# Shaping a nanobody against an IclR-type helix-turn-helix protein

The target is an HTH iclR-type domain-containing protein from Halobacteria, or possibly one domain of it.

Target sequence: MYRRVDWMKAADQAILQLLGPPKSLELTPSNIARNTGLSRGYTSSRLSVLVDQGLVEVDEEEGSHPFYSVSDLGKGVLDGEISPQDLM

Starting nanobody (VHH, 120 residues): EVQLLESGGGEVQPGGSLRLSCAASGFTISDYRVSWYRQAPGKQREWVSVILPSGSTYYAESVKGRFTISRDNAKNTLYLQMSSLRAEDTAVYYCARLEVDGGGGPVRSWGQGTLVTVKP

The predicted pose of the binder on its target:
Amino acid sequence: MYRRVDWMKAADQAILQLLGPPKSLELTPSNIARNTGLSRGYTSSRLSVLVDQGLVEVDEEEGSHPFYSVSDLGKGVLDGEISPQDLM
Amino acid sequence: EVQLLESGGGEVQPGGSLRLSCAASGFTISDYRVSWYRQAPGKQREWVSVILPSGSTYYAESVKGRFTISRDNAKNTLYLQMSSLRAEDTAVYYCARLEVDGGGGPVRSWGQGTLVTVKP
């Protein structure tokens, strides 16, 4: 096991993989929940953690739901470039 | 006691530059992820940039190419060099120490913030 980070859940990896390369999507929490098979509430909870950790970015549009995308740090995690020590 | 003290904020014209500083005490900044966040009035606090213990740096898309995070380990101080400032960069800027404790949740220590205002 090369890239285990103690605080990261399997849901986090699924969210990052969905949002990340090659498609590099911008999605709402409902879209993410649908496409990962996670509950809406759990998805929102994990998105909040991922945003706080700088792995996911949120774009707030006036009058609409926020959109989420993977950050450059998040891409580094997906690529295996970031050591677990750097995320602890 | 962990303390983070931001400074360097002020008013600038669009296209201007500022350098923010964050003096850290109670911990060694090179041992942790240390980040800048910002919060514009009426908005959620957003991540801006991070420097990892390894020295690798990462940026939010909105600031990439314009902001540079760095640290001086001898002074235990984190910096954010901001250039090509825009009105949307107006916010209170916070530095933060990031870690995850053994309880499995993210833990952050925050500074008090320093205000950056970009005005015509």
């Amino acid at each position: 096991m090369y890239r285990r980070v103690d605080w990261m859940k399997a849901a986090d990896q699924a969210i990052l993989q969905l949002l990340g390369p090659p498609k590099s999507l911008e999605l709402t929490p409902s879209n993410i929940a649908r496409n990962t098979g996670l509950s809406r509430g759990y998805t929102s909870s994990r998105l909040s953690v991922l945003v706080d950790q700088g792995l996911v970015e949120v774009d707030e549009e006036e009058g609409s739901h926020p959109f989420y995308s993977v950050s450059d740090l998040g891409k580094g995690v997906l690529d295996g470039e970031i050591s677990p020590q750097d995320l602890m | 006691e962990v303390q983070l003290l931001e400074s360097g904020g002020g008013e600038v014209q669009p296209g201007g530059s500022l350098r923010l500083s964050c003096a850290a005490s109670g911990f060694t900044i090179s041992d942790y992820r240390v980040s800048w966040y910002r919060q514009a009035p009426g908005k959620q606090r957003e991540w801006v940039s991070v420097i990892l213990p390894s020295g690798s740096t990462y940026y939010a898309e909105s600031v990439k190419g314009r902001f540079t995070i760095s640290r001086d380990n001898a002074k235990n101080t984190l910096y954010l060099q901001m250039s090509s400032l825009r009105a949307e960069d107006t916010a209170v800027y916070y530095c933060a120490r990031l870690e995850v404790d053994g309880g499995g949740g993210p833990v952050r220590s925050w500074g008090q913030g320093t205000l950056v205002t970009v005005k015509p």

Numbering runs sequentially along each chain and follows no antibody scheme. The site on the target is largely helical, including Arg46, Val49, Asp52, Gln53, Asp72, Leu73, Asp86 and Leu87, with Glu57 on a strand and Trp7, Ile82 and Met88 in loops.

All structures here are predicted, and every verdict on binding is computed from them rather than measured. Each candidate edits the incumbent, the best nanobody so far, and is compared with it.

## The CDR3 loop

By the model's reckoning, Gly105→Glu gives a stronger binder than the starting design. Glycine has no steady contact with the target, whereas glutamate forms salt bridges with target Lys9 and Arg46. Pairing an acid with these two basic side chains probably explains the gain, and the candidate becomes the incumbent.

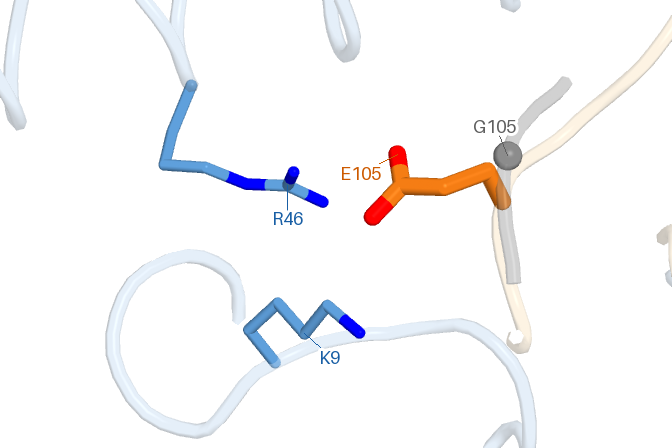
Gly105→Glu beside target Lys9 and Arg46, with the old residue gray, the new one orange and the target's residues blue. Only one of the repeated predictions is pictured each time, with dashes for its possible hydrogen bonds; the description keeps to bonds found in a majority of the models.

The Pro106→Val candidate, set against the incumbent, is predicted to bind more weakly. Proline rests against target Trp7, Val49 and Gln53; valine keeps Gln53 and picks up Asp52 but loses both hydrophobic partners. The proline ring may also hold the loop in shape, and it stays.

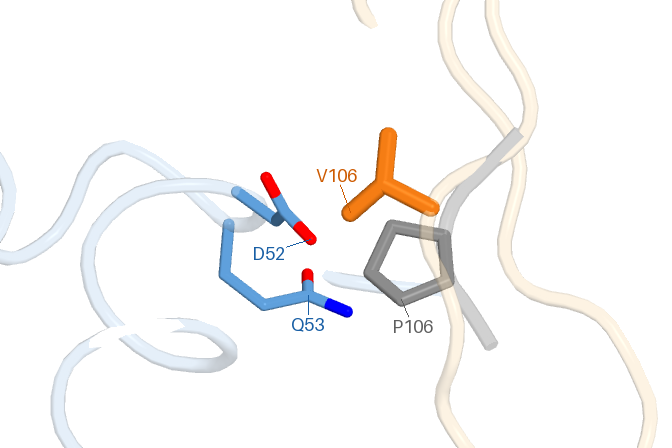
Pro106→Val near target Asp52 and Gln53, with the old binder overlaid on the new pose.

## CDR1 and CDR2

Following Arg33→Val, the modelled complex is far less stable. This CDR1 arginine hydrogen-bonds to target Gln53 and the backbone of Leu87, and lies against Asp86 and Leu87. The candidate has no reliable pose, but a short, nonpolar side chain presumably cannot replace those bonds.

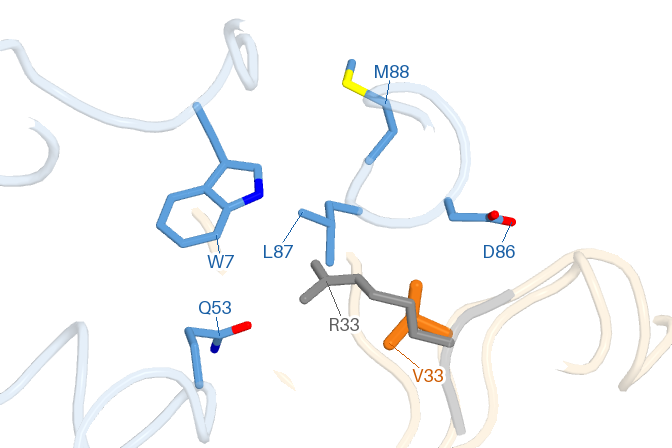
Arg33→Val overlaid on the earlier pose, with target Trp7, Gln53, Asp86, Leu87 and Met88.

Pro53→Thr/Tyr58→Thr greatly weakens predicted affinity. In the incumbent's CDR2, Pro53 meets target Asp86, while Tyr58 covers target Asp72, Leu73 and Ile82. The candidate cannot be placed with confidence. Losing both rings may remove important packing, but neither edit can be blamed alone.

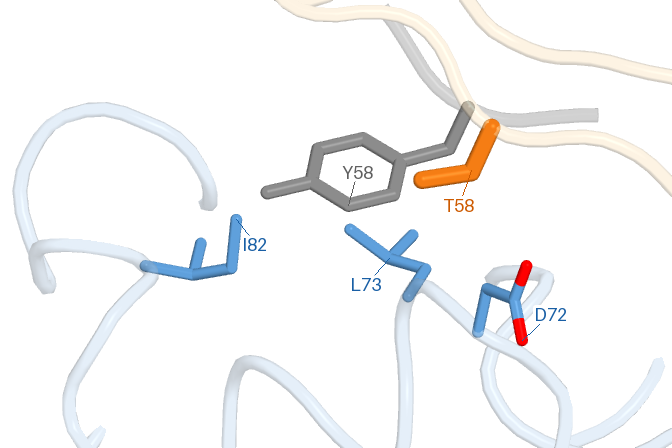
The Tyr58→Thr edit with target Asp72, Leu73 and Ile82.

The model rates Ser54→Tyr a weaker binder than the incumbent. This CDR2 serine hydrogen-bonds to target Asp86 through both backbone and side chain, whereas tyrosine merely leans on it. A bulky ring seems less suited than a small polar group to the space beside this carboxylate.

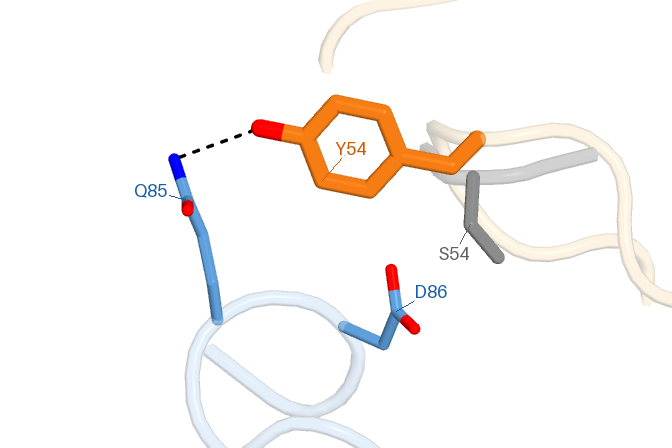
Ser54→Tyr with target Gln85 and Asp86.

Set against the incumbent, Tyr58→Arg is expected to bind far more weakly. Tyrosine's contacts with target Asp72, Leu73 and Ile82 give way to an uncertain pose. Although arginine could in principle pair with the aspartate, the two hydrophobic residues are probably better served by an aromatic face.

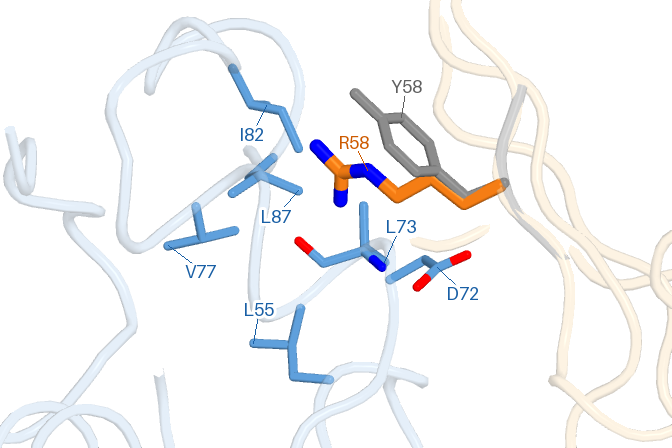
Tyr58→Arg overlaid on the earlier pose, with target residues including Asp72, Leu73 and Ile82.

After Ser54→Trp, the complex is computed to be far less stable. Serine's hydrogen bonds to target Asp86 can no longer be traced, since no dependable pose emerges. Together with the tyrosine result, this suggests that the position tolerates large aromatic groups poorly.

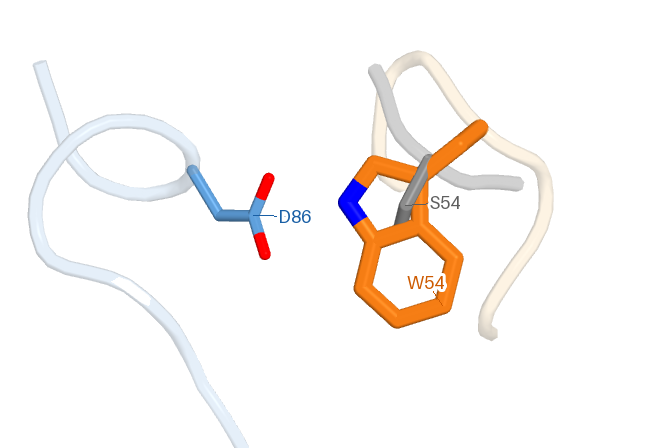
Ser54→Trp beside target Asp86.

## Along CDR3 and its base

Pro106→Ile lowers predicted affinity. Isoleucine preserves the contacts with target Trp7 and Gln53 but loses Val49. Valine loses that contact too, so proline's fit there or its backbone constraint may matter more than hydrophobicity alone.

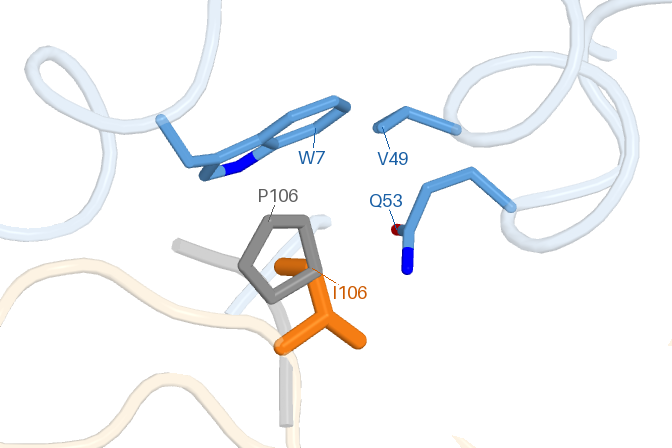
Pro106→Ile with target Trp7, Val49 and Gln53.

By the model's reckoning, Gly104→Phe binds about as well as the incumbent. Glycine only grazes target Trp7, and phenylalanine only grazes target Lys9. The added ring apparently finds no surface to settle on, and the incumbent still carries Gly105→Glu alone.

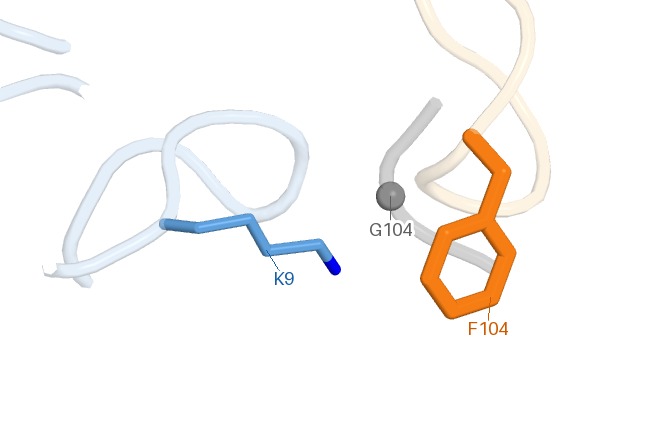
Gly104→Phe near target Lys9, with the old binder overlaid on the new pose.

The Leu98→Ala candidate is a stronger predicted binder than the incumbent. Leucine brushes target Gln53 and Met88, while alanine brushes only Met88; elsewhere, binder Arg33 stops packing against target Asp86. These contacts do not explain the improvement. The edit is carried forward.

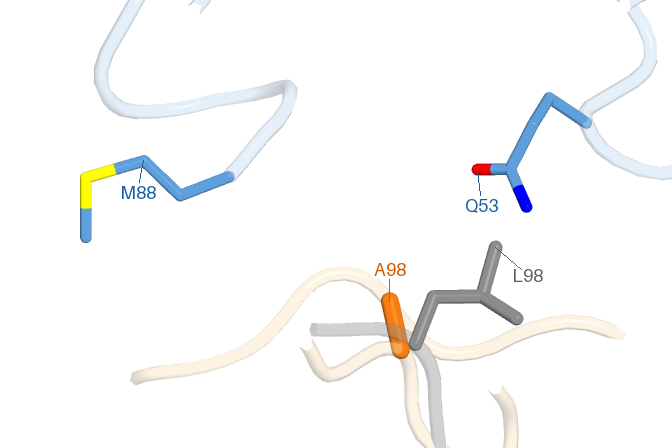
Leu98→Ala with target Gln53 and Met88.

Following Val107→Gly/Arg108→His, the modelled complex is far more stable. Valine has no steady contact, and its replacement lightly touches target Gln53. Histidine settles against target Asp52, where the incumbent's arginine only skims Asp52 and Gln53.

Elsewhere, binder Arg33 gains a hydrogen bond to the backbone of target Asp86 and framework Trp47 gains contact with target Leu73, although binder Glu105 loses its salt bridge to target Lys9. The pair may let the whole binding face seat better, but their contributions cannot be separated. Both edits join the incumbent.

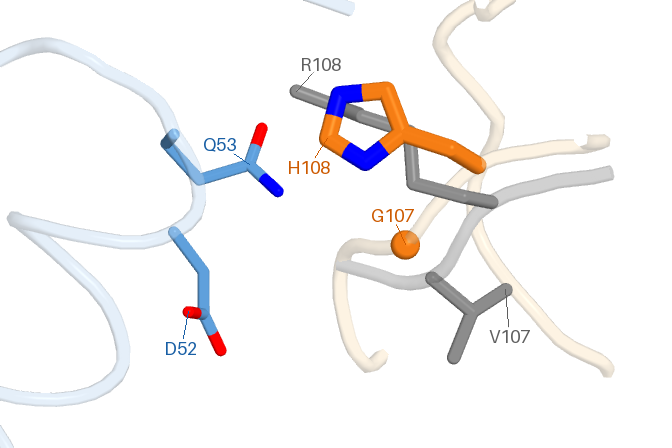
Val107→Gly/Arg108→His with target Asp52 and Gln53.

## The face over target Leu73 and Asp86

Arg33→Trp/Tyr59→Asn weakens computed affinity. Tryptophan keeps a hydrogen bond to the backbone of target Asp86 and reaches Leu73, but gives up arginine's bonds to target Gln53 and Leu87. In CDR2, Tyr59 only brushes target Glu57 and Asp72, and asparagine only Asp72. The lost hydrogen bonds are a plausible cause, though neither edit is tested alone.

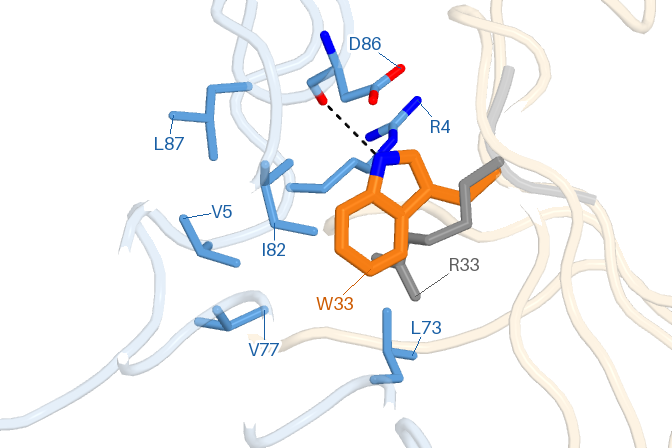
Arg33→Trp among target residues including Leu73, Asp86 and Leu87.

The model judges Arg33→Val, now made in the updated incumbent, a far weaker binder. Arginine's bonds to target Gln53, Asp86 and Leu87 vanish, leaving valine with a faint contact to target Leu38. The pose shifts, so that binder Leu52 leaves target Ile82 and Asp86, and binder Pro53 also leaves Asp86. Arginine thus appears to anchor the neighbouring CDR2 contacts as well as its own.

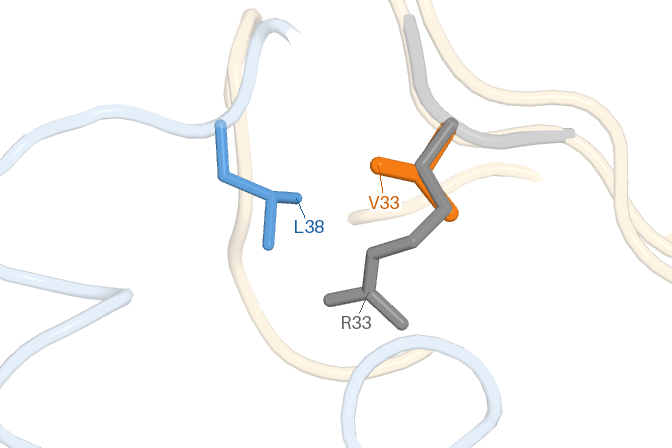
Arg33→Val near target Leu38, with the old binder overlaid on the new pose.

Set against the incumbent, Pro53→Asp is predicted to bind more weakly. Proline lies against target Asp86, whereas aspartate brings a second negative charge close to it. Lost packing and charge repulsion probably both contribute.

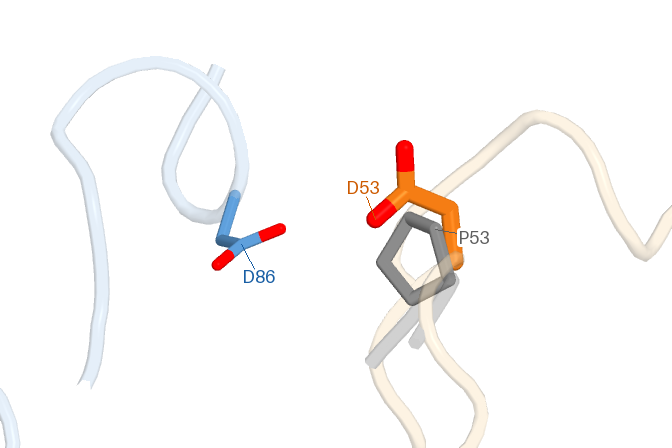
Pro53→Asp beside target Asp86.

With Tyr58→Trp/His108→Asn, the predicted complex is less stable. Tryptophan retains tyrosine's contacts with target Asp72, Leu73 and Ile82 and adds Gly76. In CDR3, asparagine only skims target Asp52 and Gln53, losing histidine's closer fit to Asp52. That loss may outweigh the added contact, or the larger ring may itself fit less well.

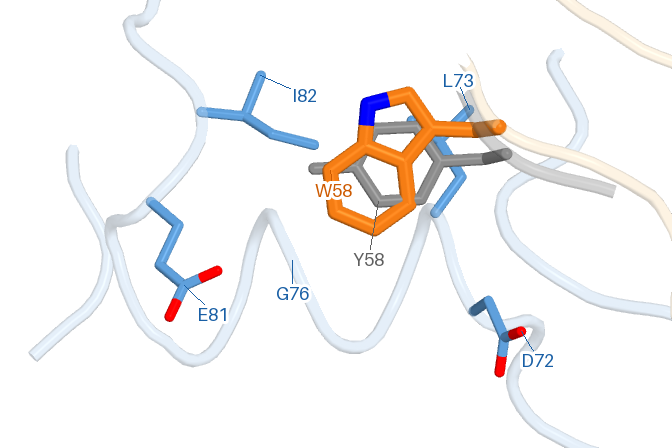
Tyr58→Trp with target Asp72, Leu73, Gly76, Glu81 and Ile82.

Ser54→Tyr reduces predicted affinity in this incumbent too. Here serine makes only slight contact with target Asp86, while tyrosine presses against it. Lost hydrogen bonds therefore cannot be the whole explanation, and poorly accommodated bulk better fits all the results at this position.

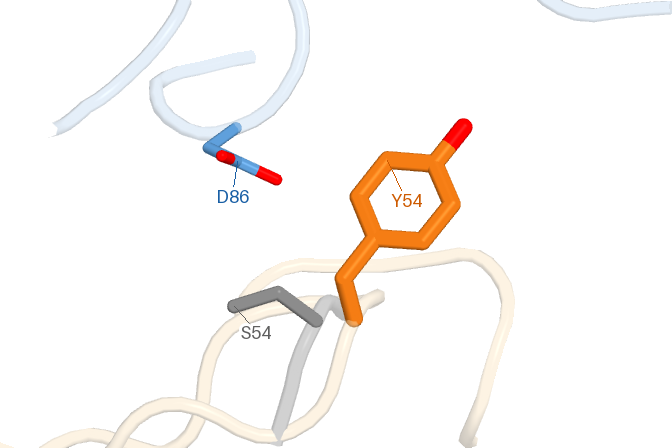
Ser54→Tyr beside target Asp86.

## CDR3 near target Trp7

By the model's reckoning, Val100→Pro is a weaker binder than the incumbent. Valine lightly touches target Trp7 and Met88, and proline makes no lasting contact. So little is lost directly that proline's restriction of the loop backbone may be part of the cost.

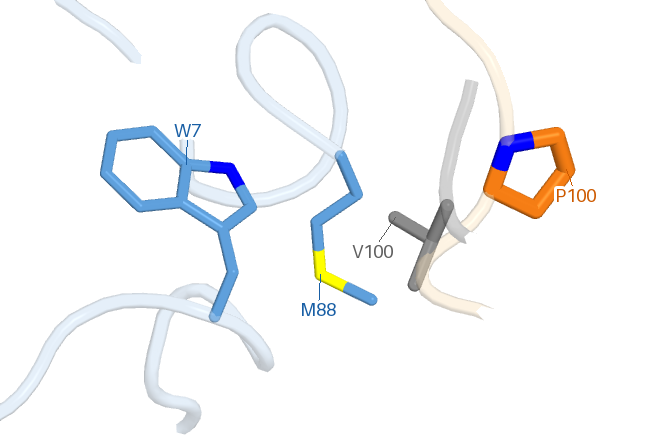
Val100→Pro with target Trp7 and Met88.

## The interface as a whole

The best design of the series carries Leu98→Ala/Gly105→Glu/Val107→Gly/Arg108→His. It is predicted to bind far more strongly than the starting nanobody, and its interface is modelled with confidence.

Best design: EVQLLESGGGEVQPGGSLRLSCAASGFTISDYRVSWYRQAPGKQREWVSVILPSGSTYYAESVKGRFTISRDNAKNTLYLQMSSLRAEDTAVYYCARAEVDGGGEPGHSWGQGTLVTVKP

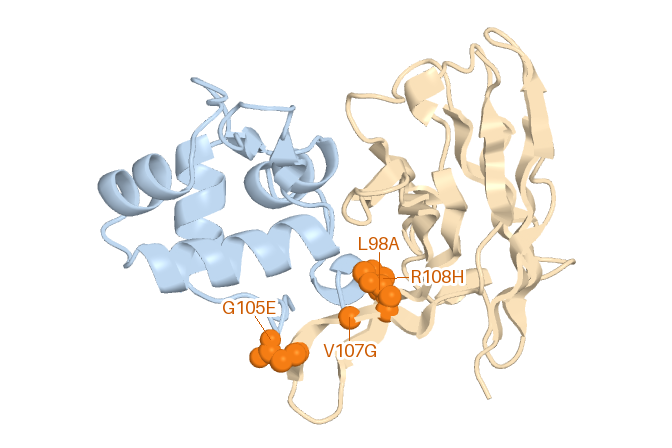
The whole complex, with the target pale blue, the binder pale orange and side chains that differ from the start as orange spheres.

The predictions favor a binder anchored by Arg33, whose long polar side chain hydrogen-bonds to target Gln53 and the backbone of Asp86 and Leu87. Beside it, binder Trp47, Val50, Leu52 and Tyr58 supply aromatic and aliphatic surface for the patch around target Leu73 and Ile82, and binder Pro53 rests on target Asp86. In the framework, Tyr37 bonds to the backbone of target Asp52, Glu61 makes a backbone hydrogen bond with target Glu57, and Lys64 pairs with target Asp72, though no candidate tests these three.

In CDR3, the predictions favor proline at 106, against target Trp7 and Gln53, a small alanine at 98, and Gly107 together with His108, which meets target Asp52. Glutamate at 105 helps when introduced, although its salt bridges are not among the best design's main contacts.

They disfavor replacing binder Arg33 or Tyr58, placing an acid at 53 or a large aromatic at 54 beside target Asp86, exchanging Pro106 for a branched side chain, and introducing proline at 100.